# Designing a minibinder against an OmpA family protein

The target is an OmpA family protein from Gammaproteobacteria. Its binding site is a helical stretch that mixes hydrophobic, polar and charged side chains. The binder has 63 residues, arranged as two helices joined by a loop.

Target sequence: MKKPIVSSGLPLRFSRHLLAYSLILTTVAACSSTPKIAEGIGDIRTELNKLQANNELAILAPAAIKQAEEAVRAAEQPVKDEQQSQHLVFVADKKVNIALAQAQSRFAEDQHKVLAKKRDDARLDARTTEANQAHQDARLARADAADARQETTELQAQLTLLNARQSERGWVVTLGDVLFDTAKADLKSSTSQHLTNLANFLNKYPARGAMIEGYTDSVGSEQYNLGLSQQRADSVSHFLQGKGIQSNRLSSLGKGESSPVANNESASGRQQNRRVEVILTDTAQAPQ

Starting binder: NKIKEIERLAKIIAILNKLQIILNKMLLKMDDDDDGADEIFDFLEKIHKILQKLFKEVEKKIK

This is the structural model for those sequences.
Amino acid sequence: MKKPIVSSGLPLRFSRHLLAYSLILTTVAACSSTPKIAEGIGDIRTELNKLQANNELAILAPAAIKQAEEAVRAAEQPVKDEQQSQHLVFVADKKVNIALAQAQSRFAEDQHKVLAKKRDDARLDARTTEANQAHQDARLARADAADARQETTELQAQLTLLNARQSERGWVVTLGDVLFDTAKADLKSSTSQHLTNLANFLNKYPARGAMIEGYTDSVGSEQYNLGLSQQRADSVSHFLQGKGIQSNRLSSLGKGESSPVANNESASGRQQNRRVEVILTDTAQAPQ
Amino acid sequence: NKIKEIERLAKIIAILNKLQIILNKMLLKMDDDDDGADEIFDFLEKIHKILQKLFKEVEKKIK
């Protein structure tokens, strides 16, 4: 069918104007009545998709991401009211930003908790190492103190065995005139035990030396007494060397009748002055 | 006026979140025994608390 209606009720000129108005009205009505997808929602959807695709972040803010997805879906719907469409886009944008910021904040919190634990473990390891070293140092110090205490006890026992007397010059062992016969410098055999104990002490303490000083009473000339006292000091020194004491650990000096310890006017006082004094020193060399 | 306030809060959230990311990167480069790390951990904890408050404020105002 049909008869062209173009001519049936309208002038051709009027028909062209009526068709033109119909086309214009249809075009205007289609544009103004068509719901539109808001501008900018595509970029917001892209940002939400990136967040949802990030396995580390997406699990950290599931409720906020769900709310952001709902807001984005609402803003993606075609809507006639432009003001409502702009509001939905604004809400979607802010909910996506909040979801991202919450996920990032929780990720940063989890990350710095791991770092804090790692730092606490490193500090514990450092303290453990320091504690172990302090225990070892304390053990070594206690062992050294025990050894020193035992050595002091042994030294005191040896000095007691020698009948050593403490003086300003150090520990002094006094050997009386029983060592020698009258006017002689040869050692009597009956004195070897006391001299052997002295040699044993000097061998046990090799860092120590001895100053051997001979003394006489006032009977005889000063020059004679210096000579006799020197020979007696030398005899004690040679005895000790014969027991293994190195000569550089010993010095011997005759003092003659000097420095009497008792009154030379009595026989008992002269006997006390006839002596050899052995000064035990802290060094291997015993001069002066 | 409400729109302006939401935009201001969103900017503050963005700045604090960026600062938090920077401070975590600093912690990753620091030695485990660095004393300065304690102050950074304290500051990160304060930033996190402020961010939680700001998230709640923005959520109230959007509705």
């Amino acid at each position: 069918m049909k008869k062209p209606i173009v001519s049936s009720g309208l002038p051709l000129r009027f028909s062209r104007h009526l068709l033109a108005y119909s086309l214009i009205l249809t075009t205007v009505a289609a544009c103004s009545s068509t719901p539109k997808i808001a501008e900018g929602i595509g970029d917001i959807r892209t940002e939400l998709n990136k967040l949802q695709a990030n396995n580390e972040l997406a699990i950290l803010a599931p409720a906020a991401i769900k709310q952001a997805e709902e807001a984005v879906r609402a803003a993606e719907q075609p809507v006639k009211d432009e003001q409502q469409s702009q509001h939905l886009v604004f809400v979607a944008d802010k909910k996506v930003n909040i979801a991202l910021a919450q996920a990032q904040s929780r990720f940063a919190e989890d990350q710095h908790k791991v770092l804090a634990k790692k730092r606490d473990d490193a500090r514990l390891d450092a303290r453990t190492t320091e504690a172990n070293q302090a225990h070892q140092d304390a053990r070594l110090a206690r062992a050294d103190a025990a050894d020193a205490r035992q050595e002091t006890t042994e030294l005191q026992a040896q000095l007691t065995l020698l009948n050593a007397r403490q003086s300003e010059r150090g520990w002094v062992v006094t050997l009386g005139d029983v060592l020698f016969d009258t006017a002689k410098a040869d050692l009597k055999s009956s004195t070897s035990q006391h001299l052997t104990n002295l040699a044993n002490f000097l061998n046990k303490y090799p860092a120590r030396g001895a100053m051997i000083e001979g003394y006489t009473d006032s009977v005889g000339s000063e020059q004679y007494n210096l000579g006799l006292s020197q020979q007696r000091a030398d005899s004690v020194s040679h005895f000790l060397q014969g027991k293994g004491i190195q000569s550089n650990r010993l010095s011997s000096l005759g003092k003659g009748e000097s420095s009497p310890v008792a009154n030379n006017e009595s026989a008992s006082g002269r006997q006390q002055n006839r002596r050899v004094e052995v000064i035990l020193t802290d060094t291997a060399q015993a001069p002066q | 006026n409400k729109i302006k306030e939401i935009e201001r809060l969103a900017k503050i959230i963005a700045i604090l979140n960026k600062l938090q990311i920077i401070l975590n990167k600093m912690l990753l480069k620091m030695d485990d025994d660095d004393d300065g790390a304690d102050e950074i951990f304290d500051f990160l904890e304060k930033i996190h608390k402020i961010l939680q408050k700001l998230f709640k404020e923005v959520e109230k105002k959007i509705k």

All structures here are computed, and every verdict on binding comes from a prediction, not a measurement. Each variant is compared with the parent sequence, meaning the best design so far. Residues cited with numbers up to 63 belong to the binder, and higher ones to the target.

## 1. L28V

Q: Leu28, in the binder's first helix, rests against target Leu115. Would L28V impair recognition of the target?

A: No, predicted recognition holds steady, and the parent sequence stays. The shorter valine only grazes Leu115, while binder Glu7 gains contact with Phe90. Close packing at position 28 seems dispensable.

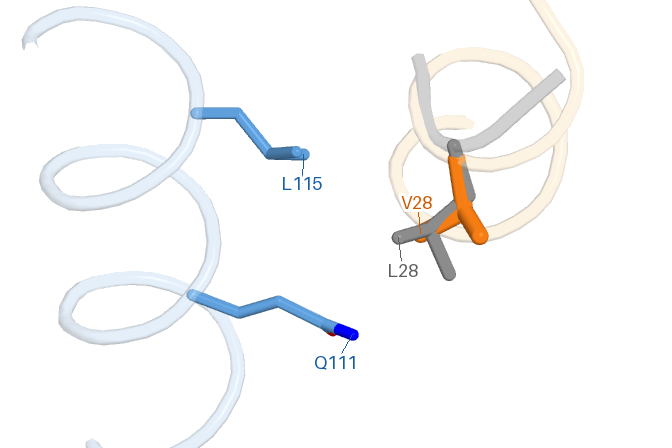
L28V near target Gln111 and Leu115, with the old side chain gray, the new one orange and target residues blue. Only one of the repeated predictions is pictured each time, with dashes for its possible hydrogen bonds; some don't hold up in repeat predictions, and the text doesn't count them.

## 2. I3Y

Q: Ile3, near the start of the first helix, packs against target Phe90. Does I3Y make a better binder?

A: Yes, a far better one by prediction, and it becomes the parent sequence. Tyr3 keeps the Phe90 contact and adds a hydrogen bond to His87, although binder Ile62 loses touch with Lys94. Tyrosine probably suits this spot by offering a ring to one neighbor and a hydroxyl to the other.

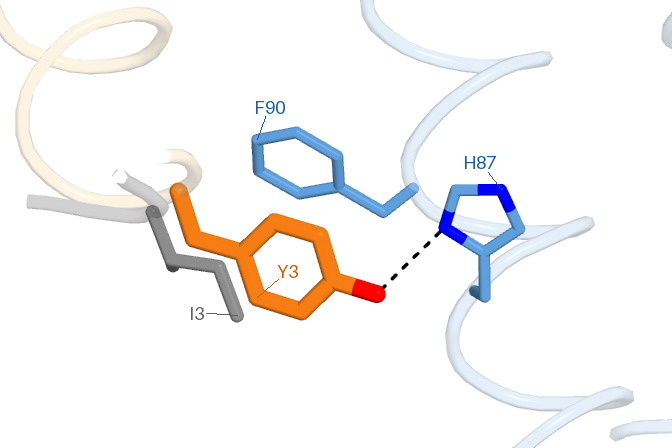
I3Y beside target His87 and Phe90.

## 3. F41Y

Q: Phe41, in the second helix, sits against target His112, Leu115, Ala116 and Arg119. Would F41Y count as affinity maturation?

A: No, predicted affinity erodes, so the substitution is dropped. Tyr41 touches the same four residues and binder Asp35 gains a salt bridge to Arg123, but Leu27 loses contact with Leu115. The added hydroxyl may crowd an already snug site.

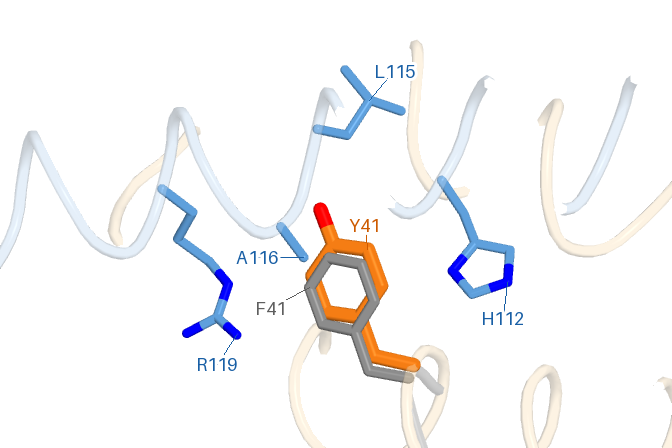
F41Y among target His112, Leu115, Ala116 and Arg119.

## 4. D38E

Q: Asp38, in the second helix, forms a salt bridge with target Arg123. Which binds more strongly, D38E or the parent sequence?

A: The parent sequence is predicted to bind more strongly and is kept. Glu38 makes the same salt bridge, so the contacts do not explain the loss. Holding a longer, more flexible side chain in place may cost more.

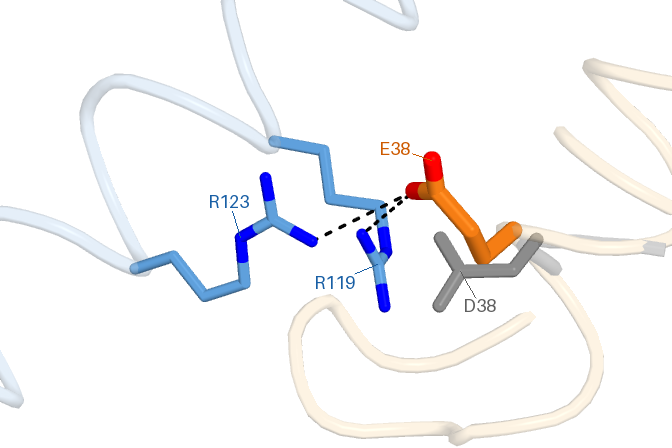
D38E near target Arg119 and Arg123.

## 5. H48F

Q: His48, midway along the second helix, touches and hydrogen-bonds to target Glu109. Is it true that H48F would impair recognition?

A: Not true: predicted recognition improves, and H48F joins the parent sequence. Phe48 lies against Ala108, Glu109 and His112. Binder Ile21 and Glu45 gain contacts with Gln104 and His112 respectively, while Ala37 loses Arg119. Broader packing apparently outweighs the lost hydrogen bond.

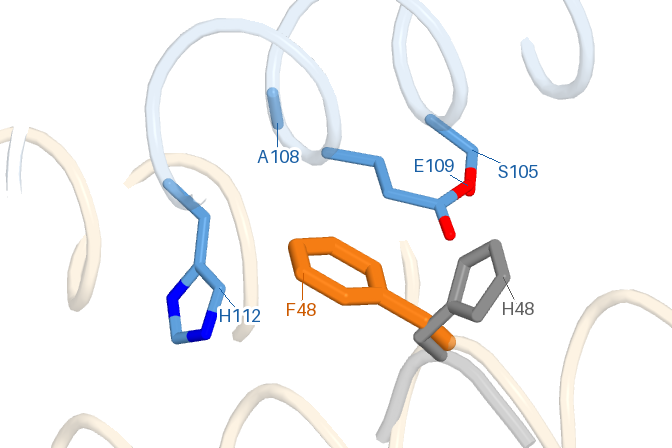
H48F with target Ser105, Ala108, Glu109 and His112.

## 6. L27H

Q: Leu27, late in the first helix, only brushes target Leu115. Is the L27H variant a better binder than the parent sequence?

A: No, it is predicted to be far poorer and is set aside. The complex cannot be modelled with confidence, so there are no new contacts to read. Leucine may fill a space that a flat, polar ring fits badly.

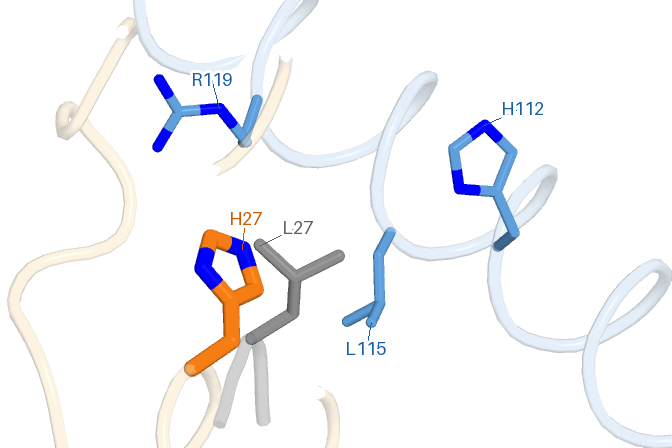
L27H laid onto the parent's pose, near target His112, Leu115 and Arg119.

## 7. L27F

Q: Would L27F, which replaces that same lightly touching leucine with a hydrophobic ring, mature affinity?

A: No, predicted affinity falls sharply, and Leu27 stays. Phe27 does pack against target Leu115, while binder Ile21 loses Gln104. Hydrophobicity alone seems insufficient here, and the ring may disturb how the helices sit.

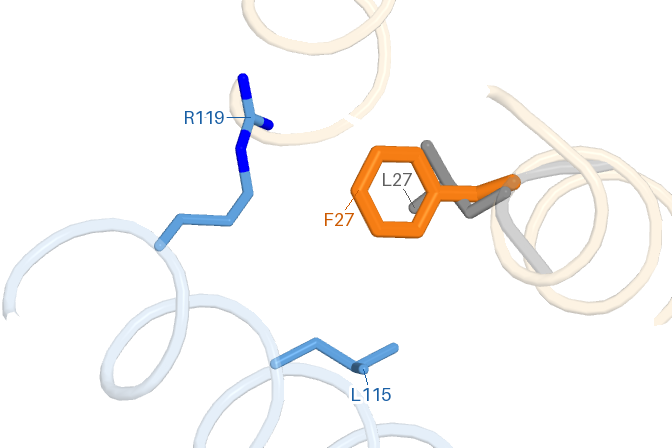
L27F near target Leu115 and Arg119, with the old binder laid onto the new pose.

## 8. D32F

Q: Asp32, in the connecting loop, touches target Ala122. How does D32F rank against the parent sequence?

A: They look equivalent in the prediction, so Asp32 remains. Phe32 lies against Lys118 and Arg119, its backbone hydrogen-bonds to Arg123, and binder Glu7 gains contact with Lys94. The new packing may merely offset removing a negative charge from a positive neighborhood.

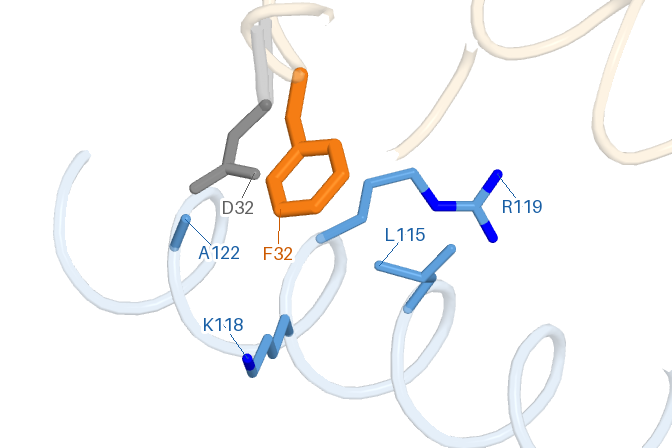
D32F with target Leu115, Lys118, Arg119 and Ala122.

## 9. I13K

Q: Ile13, in the first helix, makes only glancing contact with target Ala101. Would I13K impair recognition?

A: Yes, predicted recognition is severely impaired, and the variant is discarded. No reliable binding arrangement emerges. Lysine plausibly puts a charge where the binder's helices and the target need a nonpolar side chain.

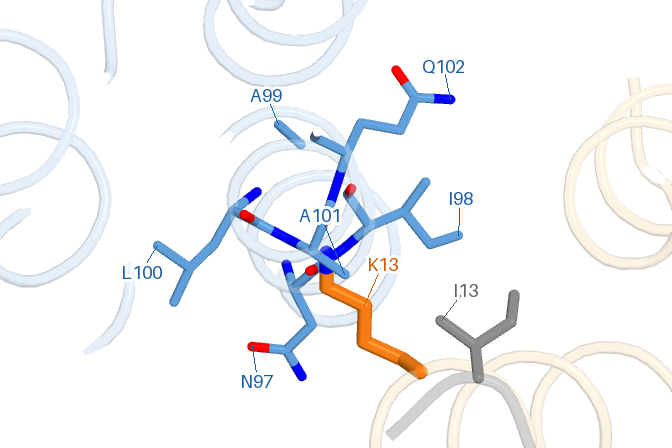
I13K laid onto the parent's pose, beside target residues Asn97 through Gln102.

## 10. E59V

Q: Glu59, late in the second helix, has no consistent contact with the target. Does E59V give a better binder?

A: No, a much poorer one is predicted, and Glu59 stays. The variant finds no dependable placement, and the parent's contacts do not explain why. Valine is nonpolar and less suited to helices, either of which might matter.

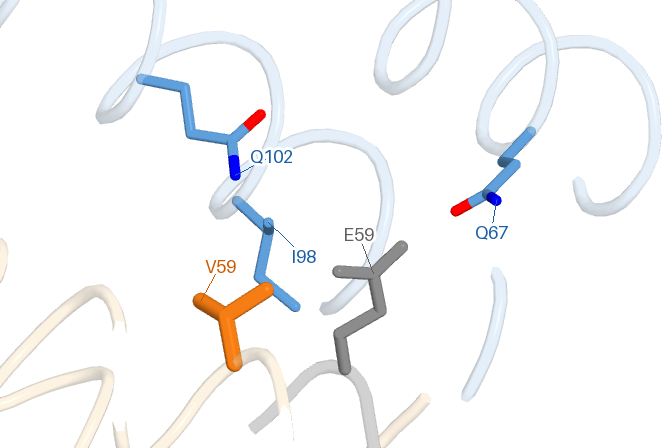
E59V near target Gln67, Ile98 and Gln102.

## 11. E59Q

Q: Would E59Q, which swaps the same unpartnered glutamate for its neutral amide, mature affinity?

A: No, predicted affinity stays flat, and the parent sequence is unchanged. Gln59 hydrogen-bonds to target Gln102 without a net benefit. Together with E59V, this suggests that a long, polar, helix-friendly side chain matters more than the charge.

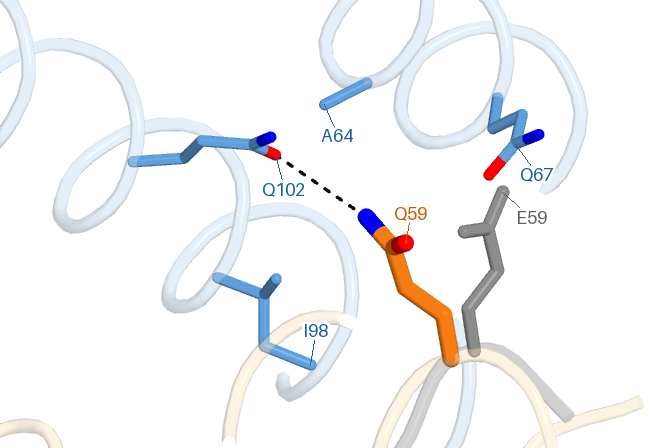
E59Q with target Ala64, Gln67, Ile98 and Gln102.

## 12. E45S

Q: Glu45, in the second helix, leans on target His112. Which binds more strongly, E45S or the parent sequence?

A: Neither, as modelled, so Glu45 is retained. Ser45 hydrogen-bonds to His112, and binder Asp32 gains contact with Lys118. One modest interaction with the histidine seems to replace another.

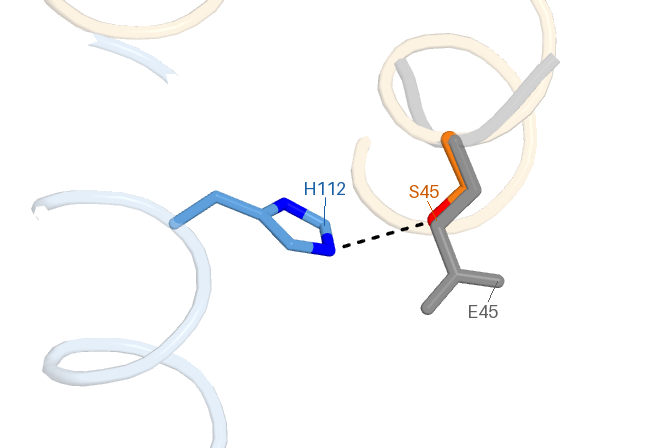
E45S beside target His112.

## 13. L27M

Q: L27M puts a flexible hydrophobic chain where binder Leu27 skims target Leu115. Is it true that recognition would suffer?

A: True, the predicted loss is large, and the parent sequence stands. No trustworthy model of the complex results. Since histidine, phenylalanine and methionine all fare badly, leucine's branched shape probably matters, perhaps in supporting the binder's own fold.

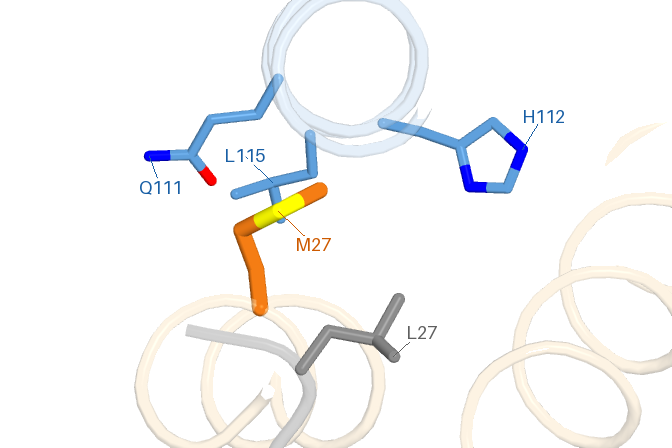
L27M laid onto the parent's pose, near target Gln111, His112 and Leu115.

## 14. F41H

Q: Binder Phe41 still rests on target His112, Leu115, Ala116 and Arg119. Is the F41H variant the better binder?

A: Yes, it is predicted to be better and becomes the parent sequence. His41 keeps all four contacts and adds a hydrogen bond to His112. Elsewhere, binder Gln20 hydrogen-bonds to Ser105, Glu7 meets Phe90 and Asn24 meets His112, while Ile21, Glu45 and Phe48 each lose a contact. Given the tyrosine result, the site seems to favor a compact ring with its polar atoms built in.

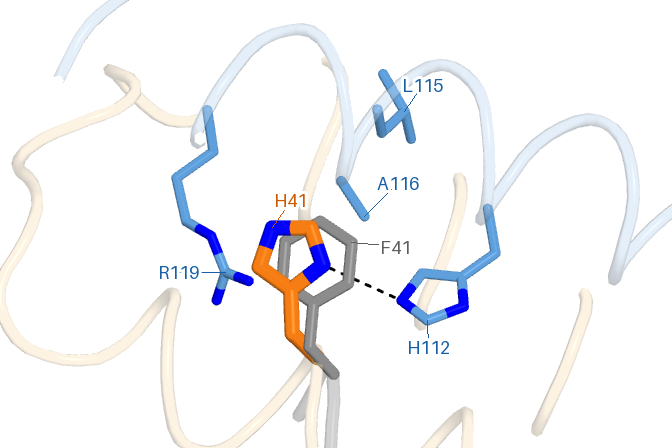
F41H among target His112, Leu115, Ala116 and Arg119.

## 15. N24F

Q: Asn24, in the first helix, hydrogen-bonds to the backbone of target Ala108 and touches His112. Would N24F mature affinity?

A: No, predicted affinity declines, so Asn24 stays. Phe24 packs against Gln111, His112 and Leu115 but cannot make the hydrogen bond. Binder Glu45 regains His112, while Ile6, Glu7 and Asp32 lose contacts at the two ends of the interface. The bulky ring may nudge the binder out of position.

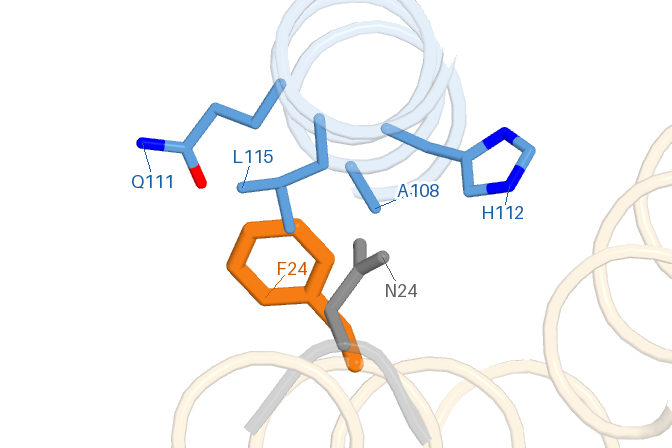
N24F with target Ala108, Gln111, His112 and Leu115.

## 16. E45Y

Q: Binder Glu45 now has only faint contact with target His112. How does E45Y rank against the parent sequence?

A: Their predicted binding is about equal, and the substitution is not kept. Tyr45 packs against His112 to no evident advantage. With serine also tolerated, this position probably contributes little.

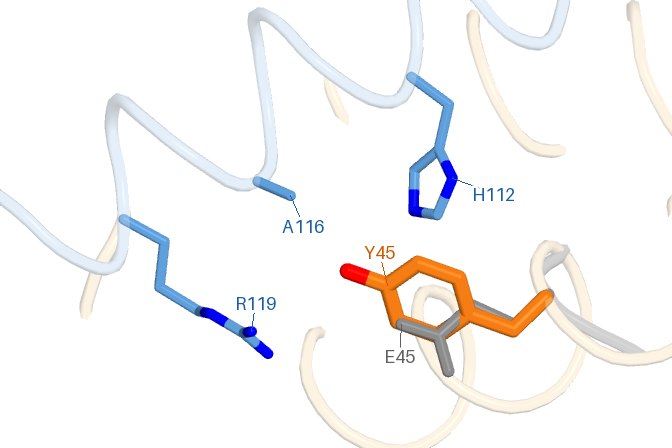
E45Y near target His112, Ala116 and Arg119.

## 17. K63N

Q: Lys63, the binder's C-terminal residue, scarcely reaches target Val91. Would K63N impair recognition?

A: No, predicted recognition is steady, and Lys63 remains. Asn63 hydrogen-bonds to Lys95, while binder Gln20 loses its packing against Ser105. A bond at a mobile chain end is probably worth little.

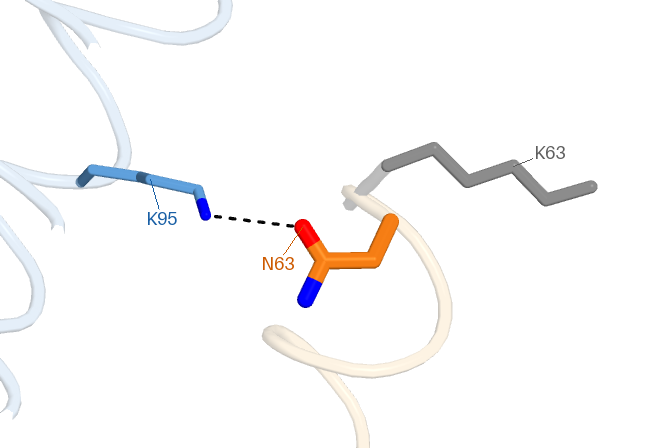
K63N beside target Lys95.

## What this target wants from a binder

The best design carries I3Y, H48F and F41H. Its interface is modelled with confidence, and it is predicted to bind far better than the starting binder.

Final binder: NKYKEIERLAKIIAILNKLQIILNKMLLKMDDDDDGADEIHDFLEKIFKILQKLFKEVEKKIK

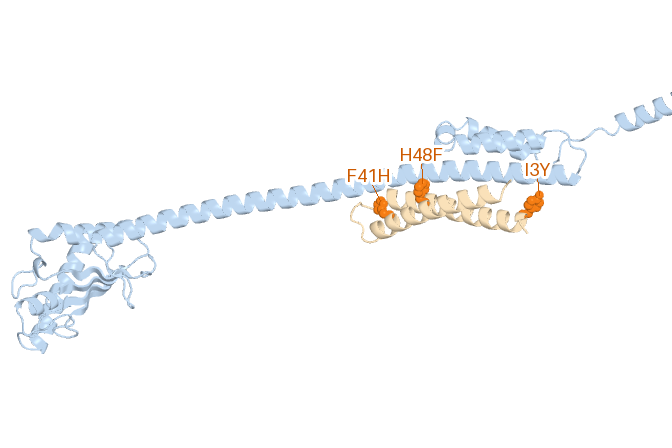
The final complex, with the target pale blue, the binder pale orange and the side chains changed from the start as orange spheres.

The predictions favor three rings, each matched to its surroundings. Tyrosine at binder position 3, the source of the largest gain, packs on target Phe90 and hydrogen-bonds to His87. Phenylalanine at 48 covers Ser105 and Glu109 in the final model. Histidine at 41 hydrogen-bonds to His112 while touching Leu115, Ala116 and Arg119.

They also favor keeping Asn24 for its bond to the Ala108 backbone, and the short acidic Asp38 opposite Arg119 and Arg123. Binder Ile6, Leu44, Phe55, Val58 and Ile62 supply further hydrophobic packing, and Glu7, Asn17 and Gln20 add polar links, though none of these is varied.

The predictions argue against replacing Leu27, putting lysine at 13 or valine at 59, and enlarging positions 24, 38 or 41. Positions 28, 32, 45 and 63 tolerate the substitutions tried. An extra contact does not ensure better predicted binding, and a residue that hardly meets the target can still be one to keep.